Student: The target is an ImmA/IrrE family metallo-endopeptidase from Bacillota.

Target sequence: MDIKDILFGFLFEIAKEYKLDVNLEEPGSPIPTCVVPEDRNIFLNYTDVGERKQAFQFAHELGHYLNGDQERCDCDSAILDIKIEYYADRTATKLILKGLSKNSIYFSNLYDLMEICAIPFNMVDCVNELITNQYPSLIASFN

Starting nanobody sequence: QVQLQESGGGLVQPGGSLRLSCAASGTSFGSNAMGWYRQAPGKERELVASITIAGTTDYAESVEGRFTISRDNVKNTLYLQMNSLKPEDTAMYYCRDFVDLSWGQGTQVTVSS

The predicted pose of the binder on its target:
């Protein structure tokens, strides 16, 4: 089972615990990837999304839900979006590293971890802090 | 890893109140989404209440209107205020960090007539 499938299953079990419905959209669906917290729905539209990026996109929407963000399907506030998206990525990054740790998935260096898990580069300080303080065994060079 | 320690359980008469606390340590980025579960003898653990980082709460139908979840991010502590307690609320109560997936050791609540 590849890393993408392991991480997706991990995230799905979290969504299930929160009683969230995870809706995989058919290719070409007009529904974007988003979360509707009041309806307890996450929509995943992977049209033209490479397999490598799919787990992080799911974790990002879970991040919005766990952060308590409002519905994200049709927001047009650029400044609010930047900060909200940053914190959703932080929560997503925490979830991804936890999933890697629970499933004993290790990397030789931090940048390979981030590339394979599709963690955005602006999360590098967050990843480094989590590895140093909480998950040193994920990276061989930190041991 | 987050370490969680529950307290505040005890024996109470029906209609009484208790306030449970859960002290969290090891969370360096501020609070994560948190929740309270309970487990009665011979039953599975069930989610009782949850709270997001922004403070949005959700409750099991069986406790809505009687229980209130809250958090103090300065003290890094999660609370469950339990009012109008019923014998059916008798259980071991656990707190959980939903991002780190940690469990506490539990605190017993017993409601007896």
């Amino acid at each position: 089972m590849d890393i993408k499938d392991i991480l997706f299953g991990f995230l799905f079990e979290i969504a299930k615990e929160y009683k969230l419905d995870v809706n995989l959209e058919e290719p070409g669906s007009p529904i974007p990837t988003c979360v509707v917290p009041e309806d307890r729905n996450i929509f995943l539209n992977y049209t033209d999304v490479g397999e490598r990026k799919q787990a992080f996109q799911f974790a990002h929407e879970l991040g919005h839900y766990l952060n308590g963000d409002q519905e994200r399907c049709d927001c047009d506030s650029a400044i609010l979006d930047i900060k909200i998206e940053y914190y959703a990525d932080r929560t997503a990054t925490k979830l991804i590293l936890k999933g890697l740790s629970k499933n004993s998935i290790y990397f030789s260096n931090l940048y390979d971890l981030m590339e394979i898990c599709a963690i955005p580069f602006n999360m590098v300080d967050c990843v480094n802090e989590l590895i140093t303080n909480q998950y040193p065994s994920l990276i061989a060079s930190f041991n | 890893q987050v370490q969680l320690q529950e307290s505040g359980g005890g024996l109470v008469q029906p209609g009484g109140s208790l306030r449970l606390s859960c002290a969290a340590s090891g969370t360096s980025f501020g609070s994560n989404a948190m929740g309270w579960y309970r487990q009665a003898p011979g039953k599975e653990r069930e989610l009782v209440a949850s709270i997001t980082i922004a403070g949005t709460t959700d409750y099991a139908e069986s406790v809505e209107g009687r229980f209130t979840i809250s958090r103090d991010n300065v003290k890094n502590t999660l609370y469950l205020q339990m009012n109008s307690l019923k014998p059916e609320d008798t259980a071991m109560y656990y707190c959980r960090d939903f991002v780190d997936l940690s469990w506490g050791q539990g605190t017993q609540v017993t409601v007896s007539s």

All structures here are predicted, and each outcome comes from comparing computed interfaces rather than from measurement.

The first trial is A33Y+V99L, numbering sequentially along each chain. The binder's A33, in CDR1, rests against the target's L66, and V99, in CDR3, against the target's K94 and L95. What happens?

Tutor: The pair is predicted to be strongly deleterious, so the starting design remains the current lead. The variant has no reliable placement on the target. Both side chains grow, which suggests crowding, though either could be responsible.

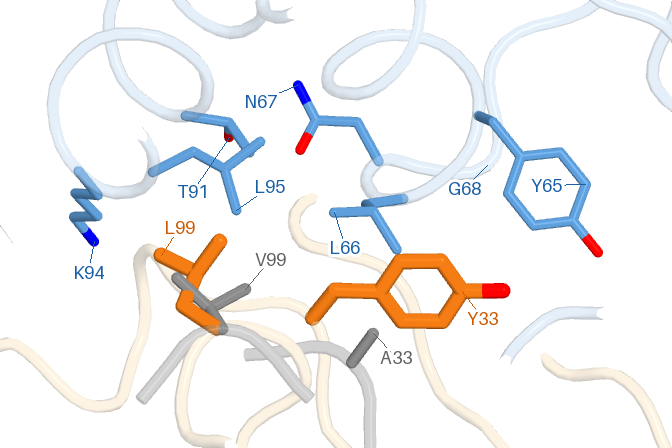
A33Y+V99L is shown near target L66, K94 and L95, with old side chains gray, new ones orange and target residues blue. In every panel, a dashed line is a polar contact in that particular model; some don't hold up in repeat predictions, and the text doesn't count them.

Student: What about N32E+I53L? N32 in CDR1 hydrogen-bonds to the target's K94, and I53 in CDR2 lies against the target's N67.

Tutor: This is predicted to be deleterious, and the binding geometry becomes uncertain. Glutamate near lysine looks attractive and leucine resembles isoleucine, so the contacts offer no clear explanation.

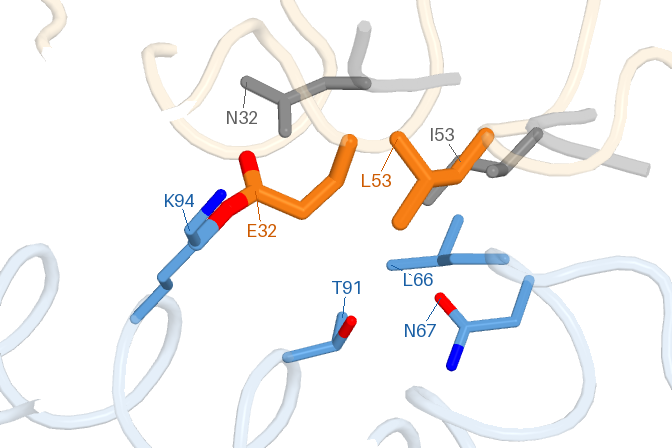
N32E+I53L is shown with target L66, N67, T91 and K94.

Student: F29 in CDR1 leans on the target's E129. How does F29L fare?

Tutor: On its own, it is predicted to be strongly deleterious. The nanobody no longer settles into a dependable position. Leucine is still hydrophobic, so the ring's size or flat shape may be what matters.

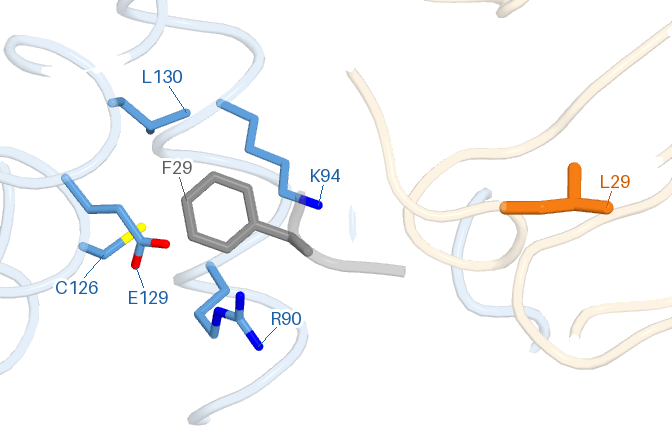
F29L is overlaid on the earlier design's pose, near target C126, E129 and L130.

Student: F29T+D58T changes that same neighbor of E129, along with D58 in CDR2, which forms a salt bridge with the target's R40. What is the result?

Tutor: It is predicted to be deleterious, with a complex too uncertain to interpret. Threonine supplies neither a ring nor a negative charge, and either loss could contribute.

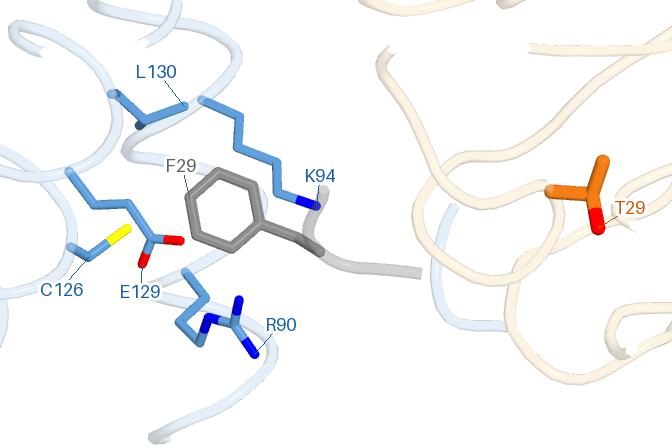
F29T is overlaid on the earlier design's pose, near target R90, K94 and E129.

Student: And S31P+A54G? S31 in CDR1 has no stable partner. A54 in CDR2 makes a backbone-to-backbone hydrogen bond with the target's N67 and touches its G68.

Tutor: The combination is predicted to be neutral and is not kept. P31 grazes the target's K94, G54 retains the bond to N67, and the binder's F29 gains a backbone hydrogen bond to the target's R90. A bond between backbones needs no side chain, which may explain why glycine is tolerated.

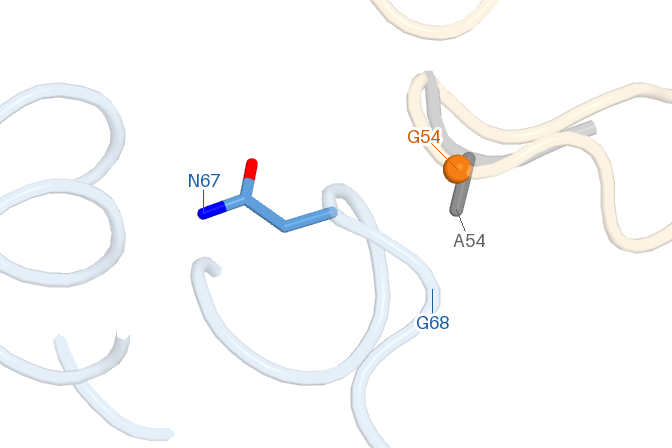
A54G is shown beside target N67 and G68.

Student: What does F29R do, replacing the ring beside the target's E129 with a positive charge?

Tutor: The mutation is predicted to be deleterious. No trustworthy arrangement emerges, so there is no support for a salt bridge to E129. Together with the leucine and threonine variants, this suggests a preference for phenylalanine's shape.

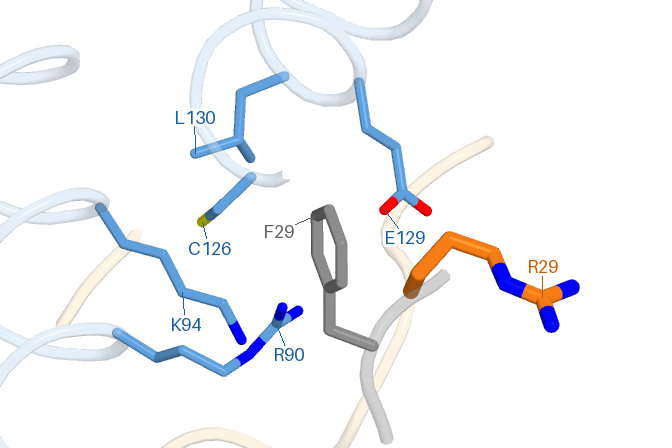
F29R is shown with target R90, K94 and E129.

Student: Next is S31E+T56N. S31 lacks a steady contact, and T56 in CDR2 only brushes the target's G68.

Tutor: This pair is predicted to be beneficial and becomes the current lead. E31 forms salt bridges with the target's R90 and K94, while N56 hydrogen-bonds to the backbone of G68. The binder's T27 also gains a hydrogen bond to the target's Q134. An acid between two basic residues is a plausible source of the gain, but N56 may share the credit.

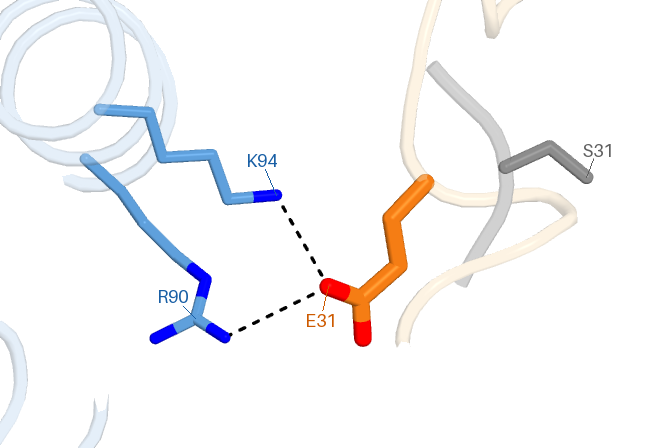
S31E is shown with target R90 and K94.

Student: How about A54L+V99L on that background? A54 adjoins the target's N67 and G68, and V99 meets its K94 and L95.

Tutor: Together they are predicted to be strongly deleterious, leaving no well-defined complex. Extra bulk may again be hard to accommodate. V99L now appears in two large setbacks, but each time with another enlargement, so its own effect is unresolved.

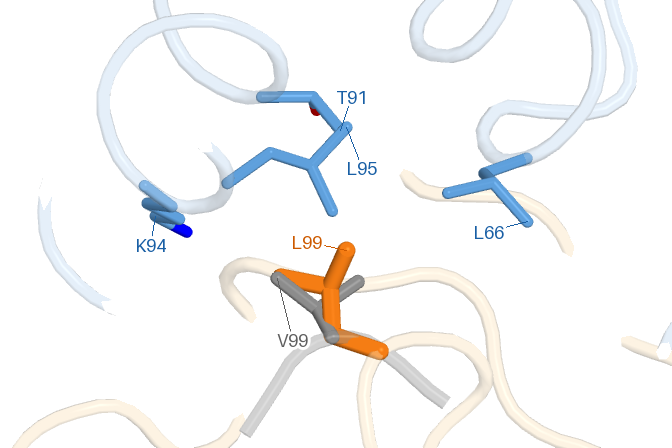
V99L is shown among target L66, T91, K94 and L95.

Student: F98 in CDR3 contacts the target's Y18 and L66, and its backbone hydrogen-bonds to Y18. What follows from F98L?

Tutor: It is predicted to be strongly beneficial and joins the current lead. L98 keeps both interactions with Y18 while letting go of L66. The binder's framework L47 now reaches Y18 and V99 reaches the target's T91, although T27 loses its bond to Q134. The smaller hydrophobic side chain probably lets the surrounding surfaces fit more closely.

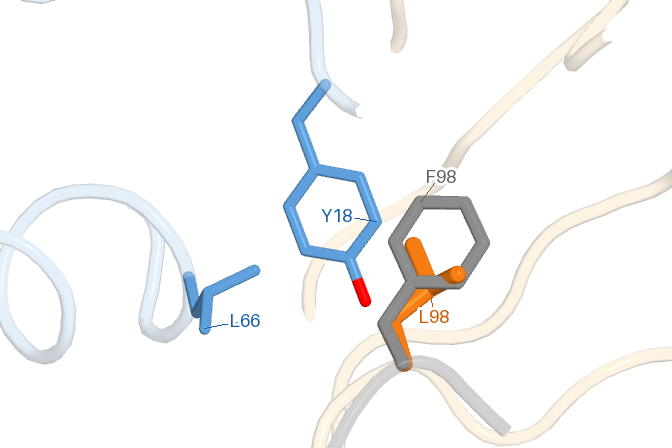
F98L is shown with target Y18 and L66.

Student: What of S28A+A33G, both in CDR1? S28 has no consistent contact, while A33 sits against the target's L66.

Tutor: That trial is predicted to be deleterious. A28 still has no partner, and G33 hardly reaches L66. Losing alanine's methyl group is the likelier cause, though the pair does not isolate it.

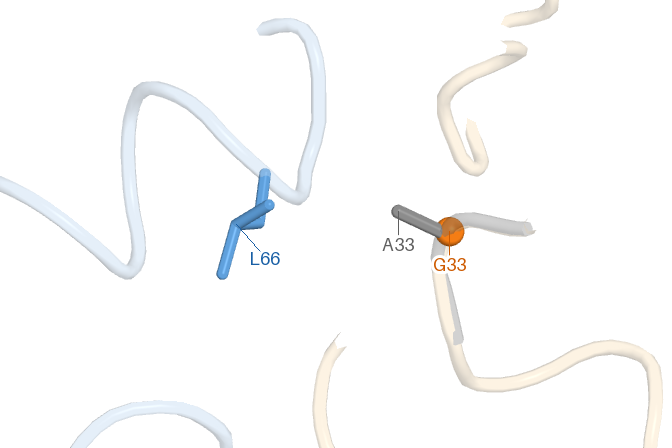
A33G is shown beside target L66.

Student: Then comes E31P+L98F. E31 pairs with the target's R90 and K94, and L98 engages its Y18.

Tutor: The effect is predicted to be strongly deleterious. P31 loses both salt bridges, and F98 touches Y18 without the backbone hydrogen bond. The binder's S50 and R96 gain packing against the target's Y18 and E17 respectively, but L47 leaves Y18 and V99 leaves T91. Both mutations remove residues from earlier improvements, so both plausibly contribute.

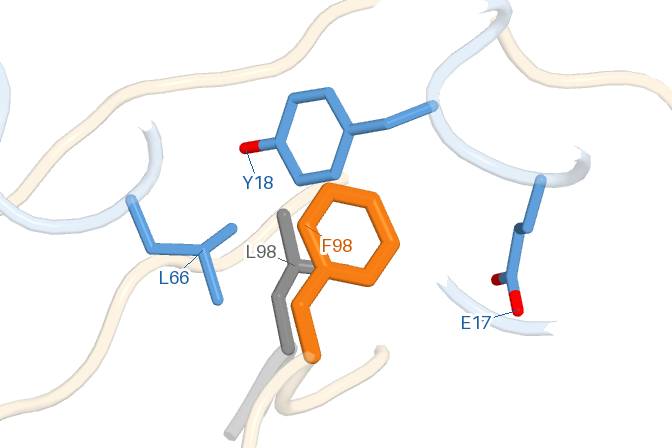
L98F is shown with target E17, Y18 and L66.

Student: In CDR3, V99 nestles against the target's T91, K94 and L95, and the backbone of D100 hydrogen-bonds to its K98. What about V99E+D100E?

Tutor: These mutations are predicted to be strongly deleterious, and the nanobody cannot be placed with confidence. Despite the nearby lysines, putting a charge where valine packs may be costly. The longer acid at position 100 could also matter.

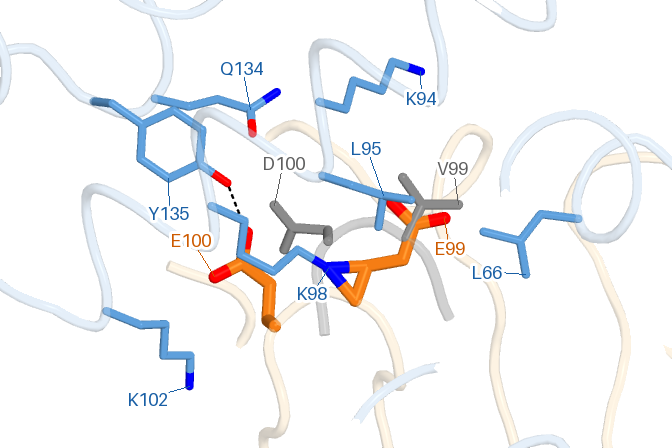
V99E+D100E is shown near target K94, L95, K98 and Q134.

Student: How does A33W+L98V compare? A33 touches the target's L66, and L98 its Y18.

Tutor: It is predicted to be strongly deleterious, with no credible docking arrangement. Tryptophan may overfill alanine's space, as tyrosine may have earlier, and valine may be too short to pack well on Y18.

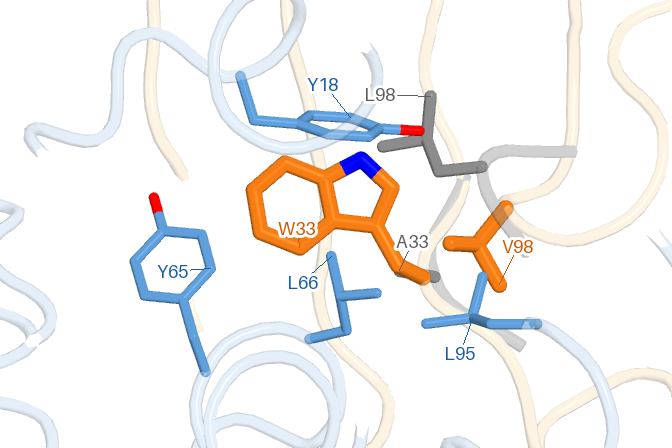
A33W+L98V is shown with target Y18, Y65, L66 and L95.

Student: And N32H+I53V? N32 hydrogen-bonds to the target's K94, while I53 rests on its N67.

Tutor: The pair is predicted to be beneficial, and both mutations enter the current lead. H32 keeps the hydrogen bond and also packs against K94. V53 still touches N67 and adds a backbone-to-backbone hydrogen bond with the target's L66, while V99 loses contact with L95. Histidine's ring may offer more surface to the lysine, and the smaller valine may let the backbones approach, but their contributions cannot be separated.

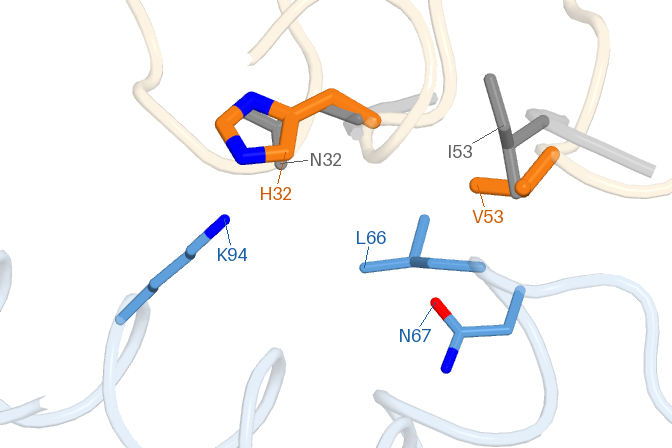
N32H+I53V is shown with target L66, N67 and K94.

Student: What happens with H32Y+L101F? H32 engages the target's K94, and L101 in CDR3 lies against its F10 and K98.

Tutor: This change is predicted to be strongly deleterious. The position of the nanobody becomes unclear, perhaps because one or both larger rings do not fit.

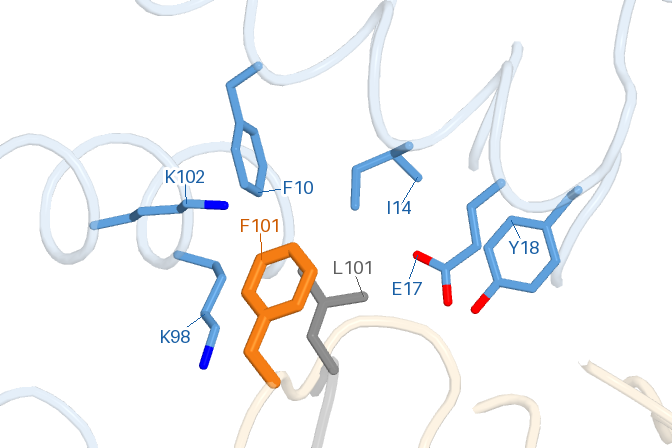
L101F is shown near target F10, I14 and K98.

Student: Consider V53S+L98N. V53 meets the target's L66 and N67, and L98 has its packing and backbone bond with Y18.

Tutor: The result is predicted to be deleterious. S53 keeps the L66 bond and hydrogen-bonds to the backbone of N67, while N98 touches and hydrogen-bonds to Y18. The binder's framework Y37 stops packing against the target's E17. These polar contacts may not repay the cost of shedding water and giving up hydrophobic surface.

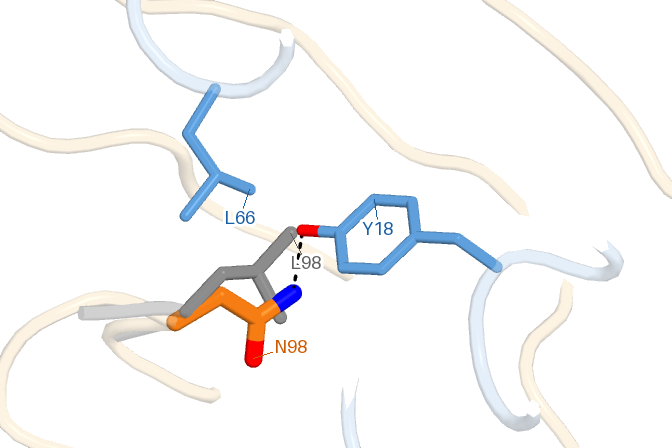
L98N is shown with target Y18 and L66.

Student: What about Y59L+L98Q? Y59 in CDR2 just skims the target's R40, and L98 sits on its Y18.

Tutor: This one is predicted to be deleterious. L59 has no lasting contact, while Q98 packs against Y18 and hydrogen-bonds to it. The binder's S50 gains contact with Y18, but Y37 loses its packing on E17 and V99 on T91. As with asparagine, an amide seems less suitable than leucine at 98, although both trials include a second mutation.

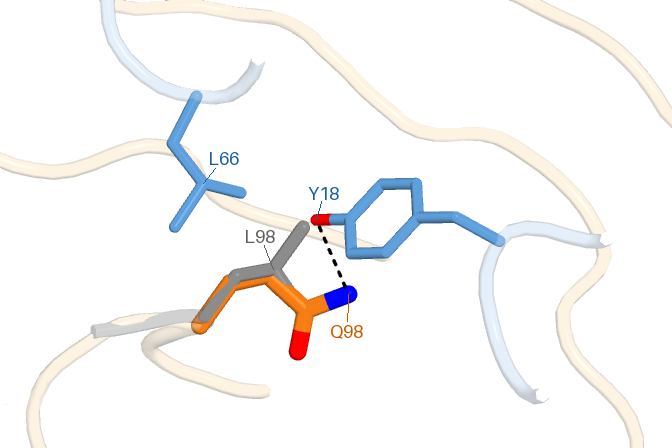
L98Q is shown with target Y18 and L66.

Student: D100 makes both a backbone hydrogen bond and a salt bridge with the target's K98. What does D100S do?

Tutor: It is predicted to be neutral, so the current lead keeps D100. Serine preserves the backbone bond and loses the salt bridge, suggesting that this charge pair adds little.

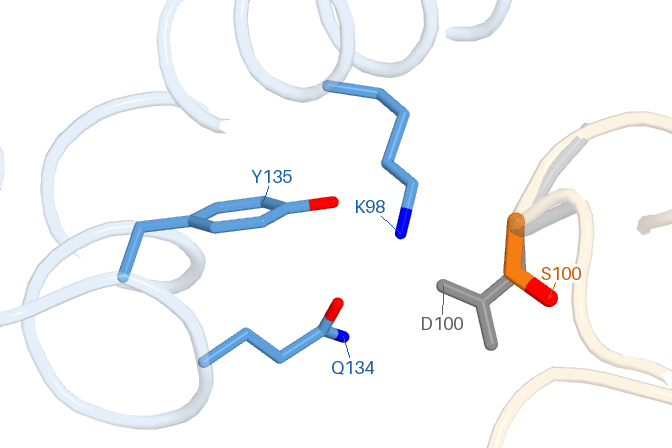
D100S is shown with target K98, Q134 and Y135.

Student: Which design comes out best overall?

Tutor: The one carrying S31E+N32H+I53V+T56N+F98L. It is predicted to be far better than the start, and its interface is modelled with confidence.

Final sequence: QVQLQESGGGLVQPGGSLRLSCAASGTSFGEHAMGWYRQAPGKERELVASITVAGNTDYAESVEGRFTISRDNVKNTLYLQMNSLKPEDTAMYYCRDLVDLSWGQGTQVTVSS

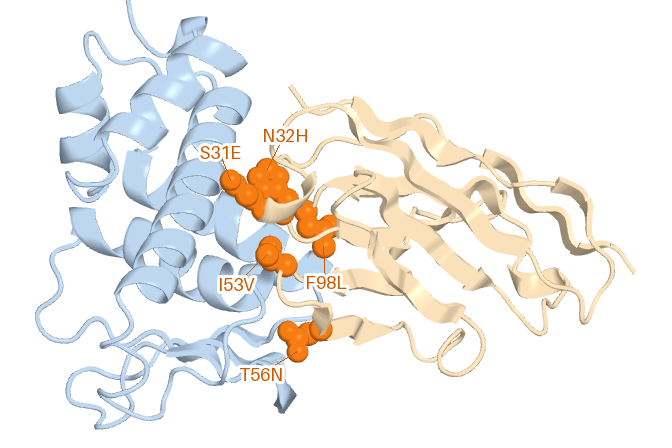
The whole final complex is shown with the target pale blue, the binder pale orange and side chains that differ from the start as orange spheres.

Student: So what does this target want from a binder?

Tutor: The predictions favor compact hydrophobic side chains in CDR3. Leucine at 98, against the target's Y18, is the one improvement shown by a single mutation. Beside it, V99 meets the target's T91 and K94, and L101 its F10 and K98. Position 100 bonds through its backbone and accepts serine.

In CDR1, they favor an acid at 31 for the target's R90 and K94, histidine at 32 for K94, and alanine at 33 for L66. F29 is worth retaining: it is not among the final design's main contacts, yet every variant replacing it fares worse.

In CDR2, the modestly sized T52, V53 and A54 follow the target's L66 to G68, with the latter two binder residues bonding backbone to backbone. D58 pairs with the target's R40, R96 and Y37 with its E17, and L47 touches its Y18, though none of these is tested alone.

The predictions discourage added bulk at 33, 54, 99 and 101, tyrosine at 32, glycine at 33, and polar replacements at 98 or 99. Those warnings come from paired mutations, so they are less certain than the preferences for F29 and L98.